Biochemist: The target is 6-carboxy-5,6,7,8-tetrahydropterin synthase: MYAVEVRDHIMIAHSFKGAVFGPAQALHGATFVIDAAIMADTLDANAVVVDIGRAHEVLKGVLEPLNYKNLDTIPELAGKNTTTEFLTRHVYDRLAEAARDGKLGREGRDLKAIRVTISESHLARAWYEAPLWPGA

The starting antibody Fv is: VH: EVQLVQSGAEVKKPGESLKISCKGSGYIFTDYWIGWVRQMPGKGLEWMGIIFPEDSVTRYSPSFQGQVTISADKSITTAYLQWSSLKASDTAMYYCARLKLKESSLDLDLWGQGTLVTVSS VL: DIVMTQTPLSSPVTLGQPASISCRSSQSINPDQAFTGVSWLQQRPGQPPRLLIYETSKRASGVPDRFSGSGAGTDFTLKISRVEAEDVGVYYCMQFYNEAATFGGGTKVEIK

The two are predicted to dock like this:
């Protein structure tokens, strides 16, 4: 299986509910590094998975509503612990929708899976990976 | 001690190249953006751009896009500001600063001592 | 693009008297954004800038309580309740917006 991966960054603020989170229960800022891998079994006629420029534009568009925001104030995220793990699925869902709709510049059925990896520091990262077409 | 230490003052002629450095110590260098700020003689502060040293991704102020190169070597915890061809108008004090997220604020909380660059014939 | 306008350009004060510095932003930052506060930097003669106030009103570590910040919307103020000799220098307001820091033009505080 082939993959092409694009990267972007967001700076956000958020807080978590629950004593297990200790100091992270207070509002705090974070820089997240986001890697999105688009996967396919085949290359297209140009010998690529998707155009990297297009993939980067789509990722930027998915991240733009989060960047420089207090995530606690975003209605669809309100009341949720926006952990690194949680955000991988949030970003995946929006990238997967764009991919299925052909917005990556290739027919969505020709793409197999997406993996979203988010790093909050050099010490740790989380990821979510799923096929674009359930049951395939 | 947490600090940013910059390379020494430079005296150059127009057309020469220059690379100045900013070494971080006492903290995890790759966890923070490093910004560069210009201060022309007798003038205020001007934002030049930032770099994330972990992967060397840069964001330039529009006024400085294509005018300078910001880079980093994370293995020696050092950021750089570079000119390929200096102009007399590049005469200024240059600061590096660490961008830190405090409670939802983005602050330049740690500054280097500055590098004076003088460009004259 | 934000423009930060500081007044006055120069503030000569008698030792022990108050000083007040104004900063006006060309546009208001939405309250739902992170990093919305104005920061204030102090630059003593011959020294690099240092962070004085963050999030409009919070003092940075080691900053004396004679320094206070306030403001909302587009209008922000730095006050020094009793100016001391060590407070001589140039003060800058700053906002971070749209991937860039924007600085005010600076206000020089000096003893007359």
């Amino acid at each position: 299986m082939y993959a092409v991966e694009v990267r972007d960054h967001i700076m956000i603020a958020h807080s978590f509910k629950g004593a297990v989170f200790g100091p992270a229960q207070a509002l705090h800022g974070a820089t997240f590094v986001i890697d999105a891998a688009i996967m396919a079994d085949t290359l297209d006629a140009n010998a690529v998975v998707v155009d990297i420029g297009r993939a980067h534009e789509v990722l930027k568009g998915v991240l733009e509503p989060l960047n420089y925001k207090n995530l606690d104030t975003i209605p669809e995220l309100a009341g949720k612990n926006t952990t690194t793990e949680f955000l991988t699925r949030h970003v995946y869902d929006r990238l997967a929708e764009a991919a299925r709709d052909g917005k990556l510049g290739r027919e969505g059925r020709d793409l197999k899976a997406i993996r979203v990896t988010i790093s909050e520091s050099h010490l740790a990262r989380a990821w979510y990976e799923a096929p674009l077409w359930p049951g395939a | 001690e947490v600090q940013l230490v910059q390379s020494g003052a430079e005296v150059k002629k127009p057309g020469e190249s220059l690379k100045i450095s900013c070494k971080g110590s006492g903290y995890i260098f790759t966890d923070y953006w490093i910004g560069w700020v210009r201060q022309m003689p007798g003038k205020g502060l001007e934002w030049m751009g930032i770099i994330f040293p972990e992967d060397s991704v840069t964001r330039y102020s529009p006024s400085f896009q294509g005018q300078v190169t910001i880079s980093a070597d994370k293995s020696i915890t050092t950021a750089y500001l570079q000119w390929s061809s200096l102009k007399a108008s590049d005469t200024a004090m240059y600061y590096c600063a660490r961008l830190k997220l405090k409670e939802s604020s983005l602050d330049l909380d740690l500054w280097g001592q500055g590098t004076l660059v003088t460009v004259s014939s | 693009d934000i423009v930060m306008t500081q007044t006055p350009l120069s503030s000569p004060v008698t030792l022990g008297q108050p000083a007040s510095i104004s900063c006006r932003s060309s546009q208001s930052i939405n309250p739902d954004q992170a990093f919305t506060g104005v920061s204030w930097l102090q630059q003593r003669p011959g020294q690099p800038p240092r962070l004085l106030i963050y999030e409009t009103s919070k003092r940075a570590s080691g900053v004396p309580d004679r320094f206070s910040g306030s403001g909302a919307g587009t209008d922000f103020t730095l006050k020094i309740s009793r100016v001391e000799a060590e407070d001589v220098g140039v003060y800058y307001c700053m906002q971070f917006y749209n991937e860039a820091a924007t600085f005010g033009g600076g206000t020089k505080v000096e003893i007359k």

Structural biologist: All the structures and outcomes here are computed predictions, and none has been tested experimentally.

Biochemist: Numbering each chain sequentially, with H: for heavy, L: for light and no prefix for the target, what does L:D32->Q in CDR-L1 do?

Structural biologist: This candidate is expected to be a stronger binder and becomes the baseline. Both residues make a backbone-to-backbone hydrogen bond with N70, but glutamine adds a bond to the backbone of T73, probably because its longer side chain carries a donor that aspartate lacks.

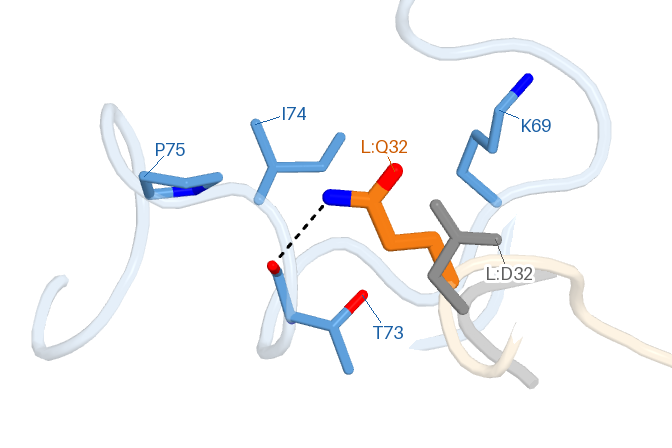
L:D32->Q near K69 and T73, with the old side chain gray, the new one orange and target residues blue. Each close-up shows one of several predicted models, with close polar atoms joined by dashes; the description keeps to bonds found in a majority of the models.

Biochemist: What about H:E103->D in CDR-H3?

Structural biologist: Predicted binding is about the same, so the baseline stays. Glutamate rests against L27, while aspartate, one methylene shorter, only grazes L27 and H28. That seems to cost little in this background.

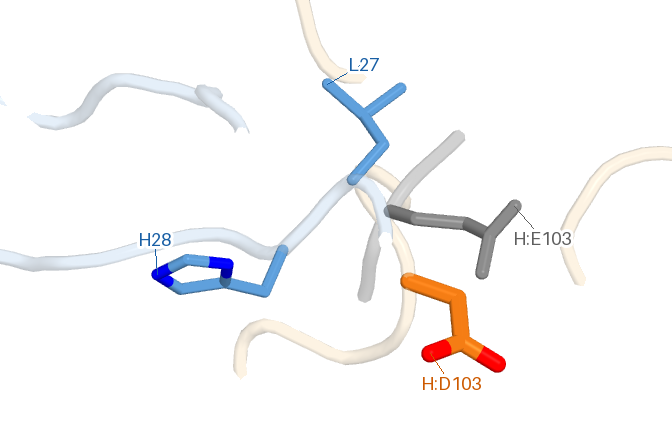
H:E103->D beside target L27 and H28.

Biochemist: How does H:I28->T + H:V57->Y fare?

Structural biologist: It is expected to be a much stronger binder, and both substitutions enter the baseline. H:T28 in CDR-H1 still lies against H122, and H:Y57 in CDR-H2 against H9. Elsewhere, H:R59 loses its salt bridge to D8, while the light chain gains packing with N70, Y68 and M11. Tyrosine may offer H9 a broader face than valine does, but this pair cannot tell us which substitution deserves the credit.

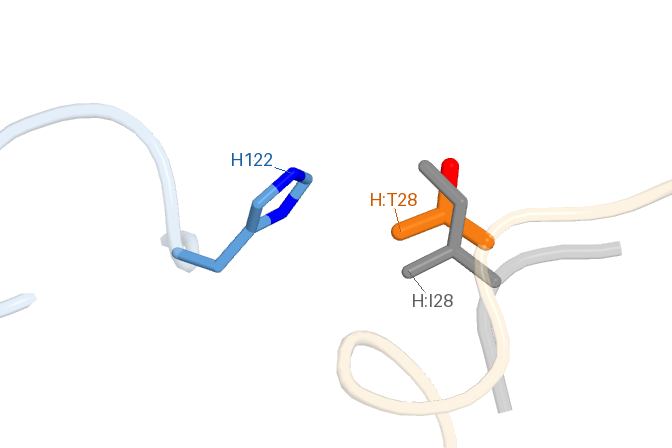
H:I28->T beside target H122.

Biochemist: And H:E103->D on this baseline?

Structural biologist: Now a weaker binder is expected, so glutamate stays. Packing against L27 again dwindles to a light touch, and this time the light chain also loses packing with T73, N70 and A13. The price of shortening this side chain apparently depends on the rest of the interface.

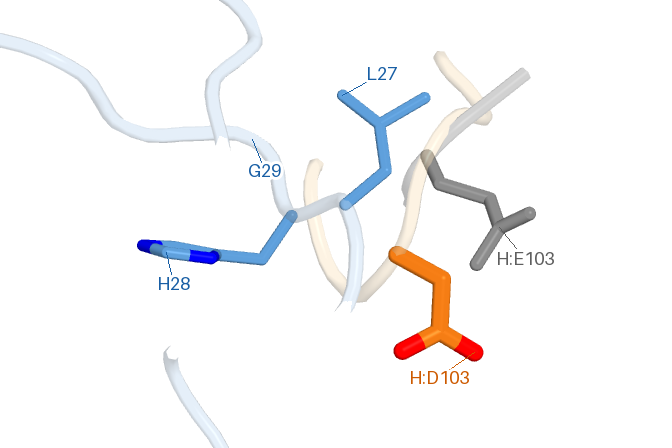
H:E103->D with target L27, H28 and G29.

Biochemist: What happens with L:N98->D in CDR-L3?

Structural biologist: It is expected to bind about equally well and is not carried forward. Either residue hydrogen-bonds to Y68 through its own backbone, which may be why swapping an amide for a similarly sized acid matters little.

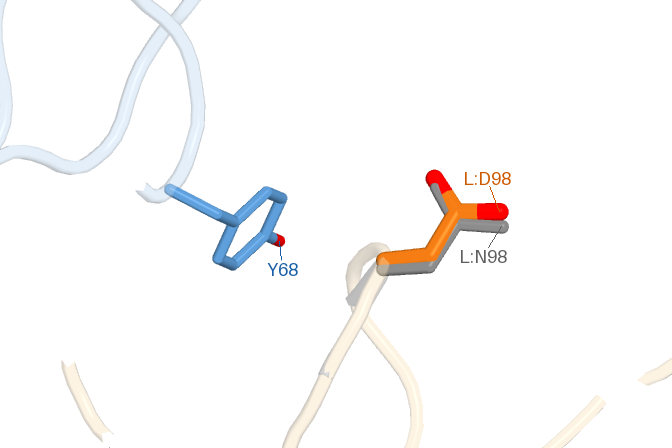
L:N98->D beside target Y68.

Biochemist: How about H:D55->E in CDR-H2?

Structural biologist: That is expected to be a much weaker binder. Aspartate forms a salt bridge with R7 and a hydrogen bond with H9. Glutamate lies against R7 and V33 but makes neither polar interaction. Since the charge is unchanged, the likely problem is that the extra length misplaces the carboxylate. The baseline keeps aspartate.

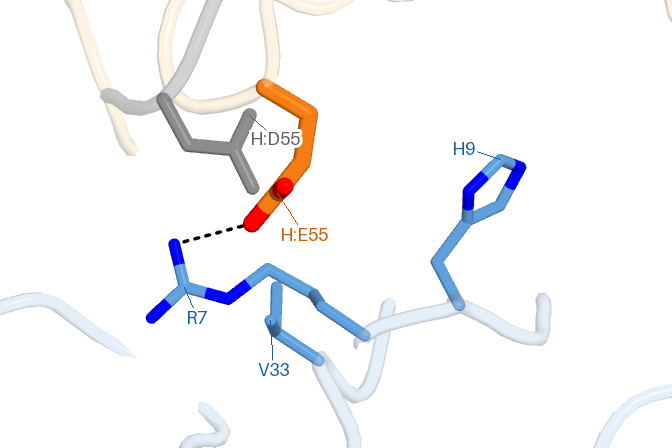
H:D55->E among target R7, H9 and V33.

Biochemist: What comes of H:T28->Y + H:E103->L?

Structural biologist: The prediction is a weaker binder, so neither is kept. Tyrosine maintains the contact with H122, and leucine the one with L27. Farther away, the salt bridge to R7 passes from H:D55 to H:E54, and H:L99 loses its packing with M11. The local contacts don't explain the decline, and neither substitution can be blamed alone.

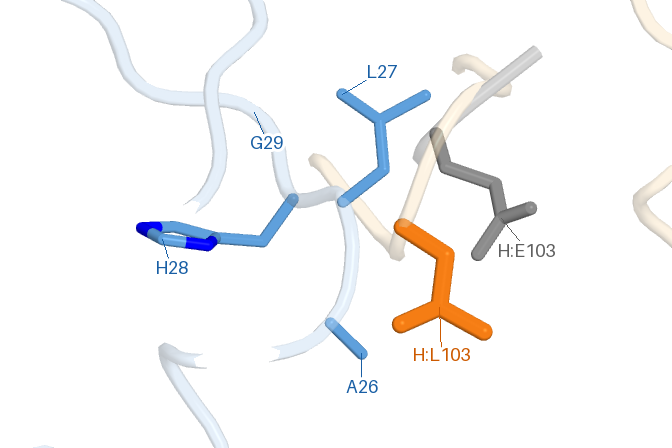
H:E103->L near target A26, L27, H28 and G29.

Biochemist: And H:L106->I in CDR-H3?

Structural biologist: This one is expected to be a stronger binder and becomes the baseline. Leucine and isoleucine both just brush M11 and Y68, so the contacts offer no explanation. Branching closer to the backbone might help shape the loop, but that is conjecture.

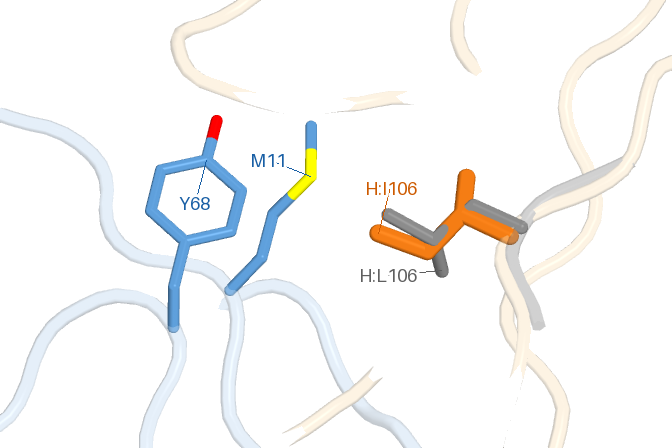
H:L106->I near target M11 and Y68.

Biochemist: What does H:D31->G + H:W33->N do in CDR-H1?

Structural biologist: A much weaker binder is expected, and the baseline stands. H:D31 hydrogen-bonds to both the backbone and side chain of H122. H:W33 covers H9, M11 and T31 of the target and hydrogen-bonds to that threonine. Glycine and asparagine leave only glancing contacts, so the pair seems to remove a polar anchor and a broad packing surface together.

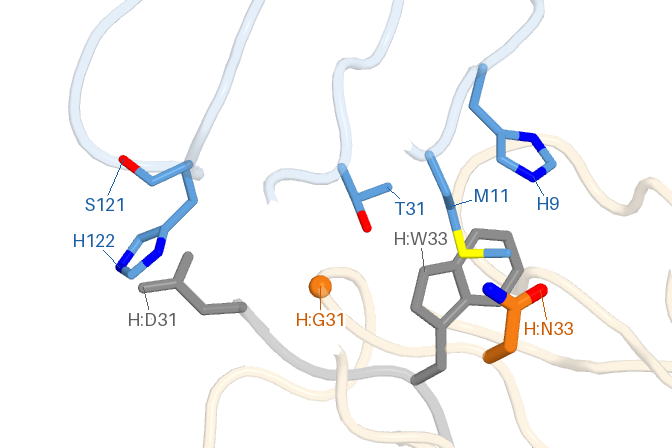
H:D31->G + H:W33->N with target H9, M11, T31 and H122.

Biochemist: How does L:N98->W compare?

Structural biologist: It is expected to be a weaker binder, so asparagine remains. Tryptophan settles against Y68, but the backbone hydrogen bond to that residue disappears, as does the bond from L:Q32 to T73. Aspartate is tolerated here, which suggests that the bulky ring displaces the backbone.

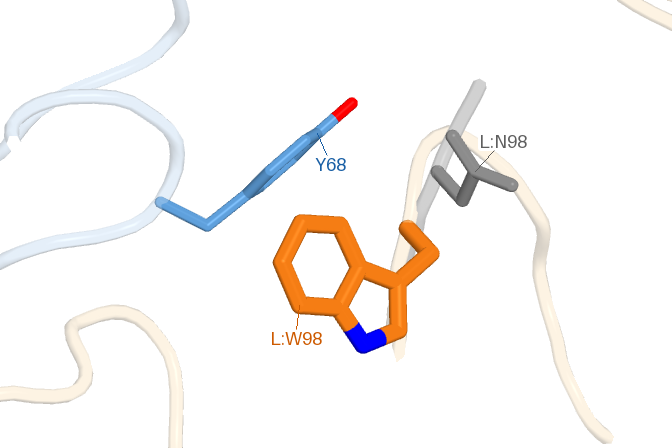
L:N98->W beside target Y68.

Biochemist: What about L:P31->W + L:Q32->N in CDR-L1?

Structural biologist: Together they are expected to give a weaker binder, and both are set aside. Tryptophan, like proline, hardly reaches T73. Asparagine keeps the backbone bond with N70 and leans on K69, but loses glutamine's hydrogen bond and packing with T73. The shorter amide may lack the reach, though removing proline could also alter the loop.

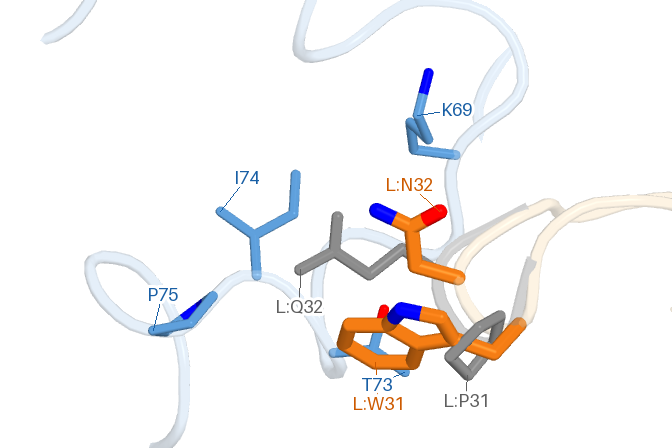
L:P31->W + L:Q32->N near target K69, T73, I74 and P75.

Biochemist: And H:I106->T?

Structural biologist: That candidate is expected to be a much weaker binder, so isoleucine stays. Threonine has no lasting contact with the target, and L:N98 loses its backbone bond to Y68. Isoleucine's faint contacts with M11 and Y68 hardly account for so large an effect. Both residues branch near the backbone, so branching alone is insufficient, and hydrophobic bulk probably matters.

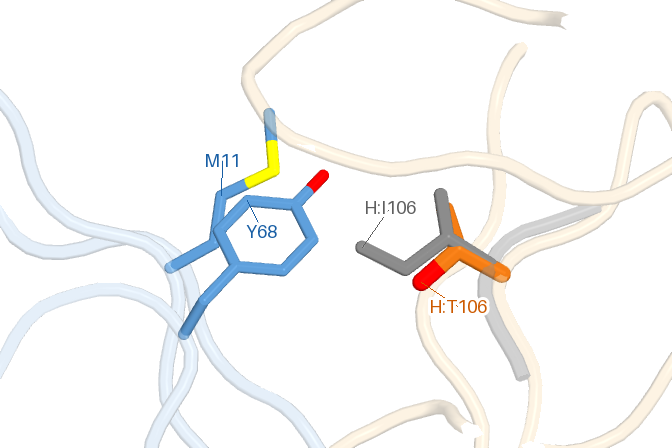
H:I106->T near target M11 and Y68.

Biochemist: What is the outcome for H:Y57->S?

Structural biologist: A weaker binder is expected, and tyrosine is retained. Its ring sits against H9, which serine only skims. The salt bridge from H:R59 to D8 returns without making up the difference. This supports a role for the ring, although it doesn't reveal what H:T28 contributes to the earlier pair.

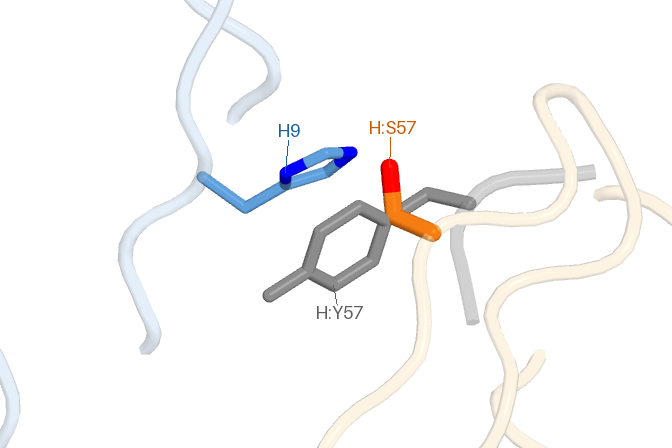
H:Y57->S beside target H9.

Biochemist: How does H:D31->T fare?

Structural biologist: It is expected to be a far weaker binder and is dropped. Threonine touches S121 but gives up both hydrogen bonds to H122, and H:T28 loses its packing there too. A new bond from H:T30 to H122 doesn't compensate. Aspartate's two carboxylate oxygens seem well suited to holding this histidine.

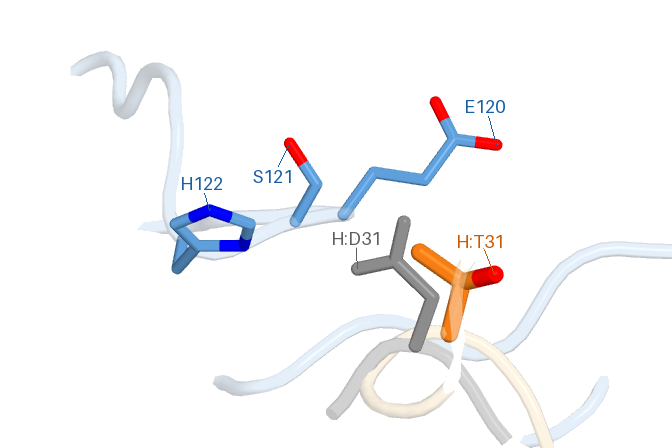
H:D31->T with target E120, S121 and H122.

Biochemist: What happens with H:W33->I?

Structural biologist: The expectation is a much weaker binder, leaving the baseline unchanged. Isoleucine still meets M11 but loses H9 and the target's T31, including the hydrogen bond. Hydrophobicity alone seems inadequate here, since tryptophan also supplies a wide, flat surface and an NH donor.

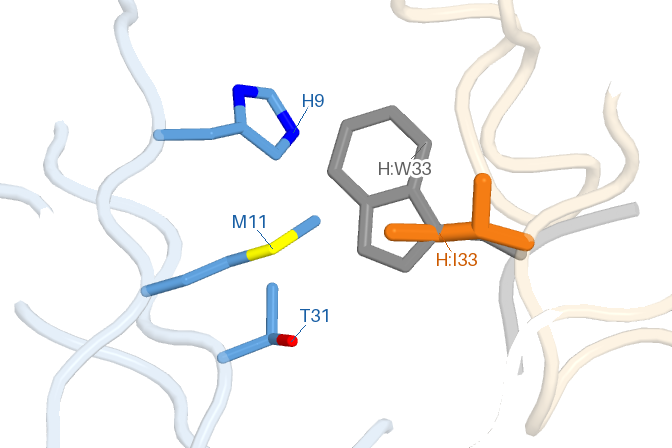
H:W33->I among target H9, M11 and T31.

Biochemist: Which candidate is best overall?

Structural biologist: The one carrying L:D32->Q + H:I28->T + H:V57->Y + H:L106->I. It is expected to be a much stronger binder than the start, and its interface is predicted with confidence. Its sequence is: VH: EVQLVQSGAEVKKPGESLKISCKGSGYTFTDYWIGWVRQMPGKGLEWMGIIFPEDSYTRYSPSFQGQVTISADKSITTAYLQWSSLKASDTAMYYCARLKLKESSIDLDLWGQGTLVTVSS VL: DIVMTQTPLSSPVTLGQPASISCRSSQSINPQQAFTGVSWLQQRPGQPPRLLIYETSKRASGVPDRFSGSGAGTDFTLKISRVEAEDVGVYYCMQFYNEAATFGGGTKVEIK

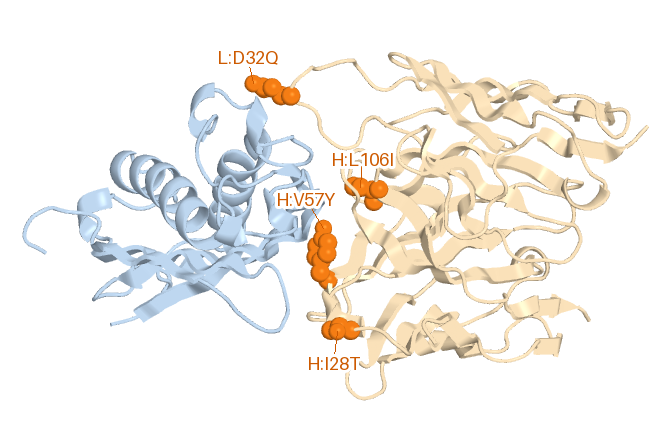
The final complex, with the target pale blue, the binder pale orange and side chains that differ from the start as orange spheres.

Biochemist: So what does this target want from a binder?

Structural biologist: The predictions favor aromatic side chains over the patch formed by H9, M11 and T31, especially H:W33, with H:Y57 against H9. H:F52 and L:F35 also cover parts of that patch, though no substitution probes them. Around it, they favor polar groups of the proper length: aspartate at H:31 for H122, aspartate at H:55 for R7 and H9, and glutamine at L:32 for the backbone of T73. In CDR-H3, they prefer isoleucine at H:106 and glutamate at H:103, which reaches L27.

They argue against shrinking the aromatics at H:33 and H:57, lengthening H:D55, trading away the carboxylate of H:D31, or putting a small polar residue at H:106. At L:98, they favor a compact asparagine or aspartate that preserves the backbone bond to Y68 over a bulky tryptophan.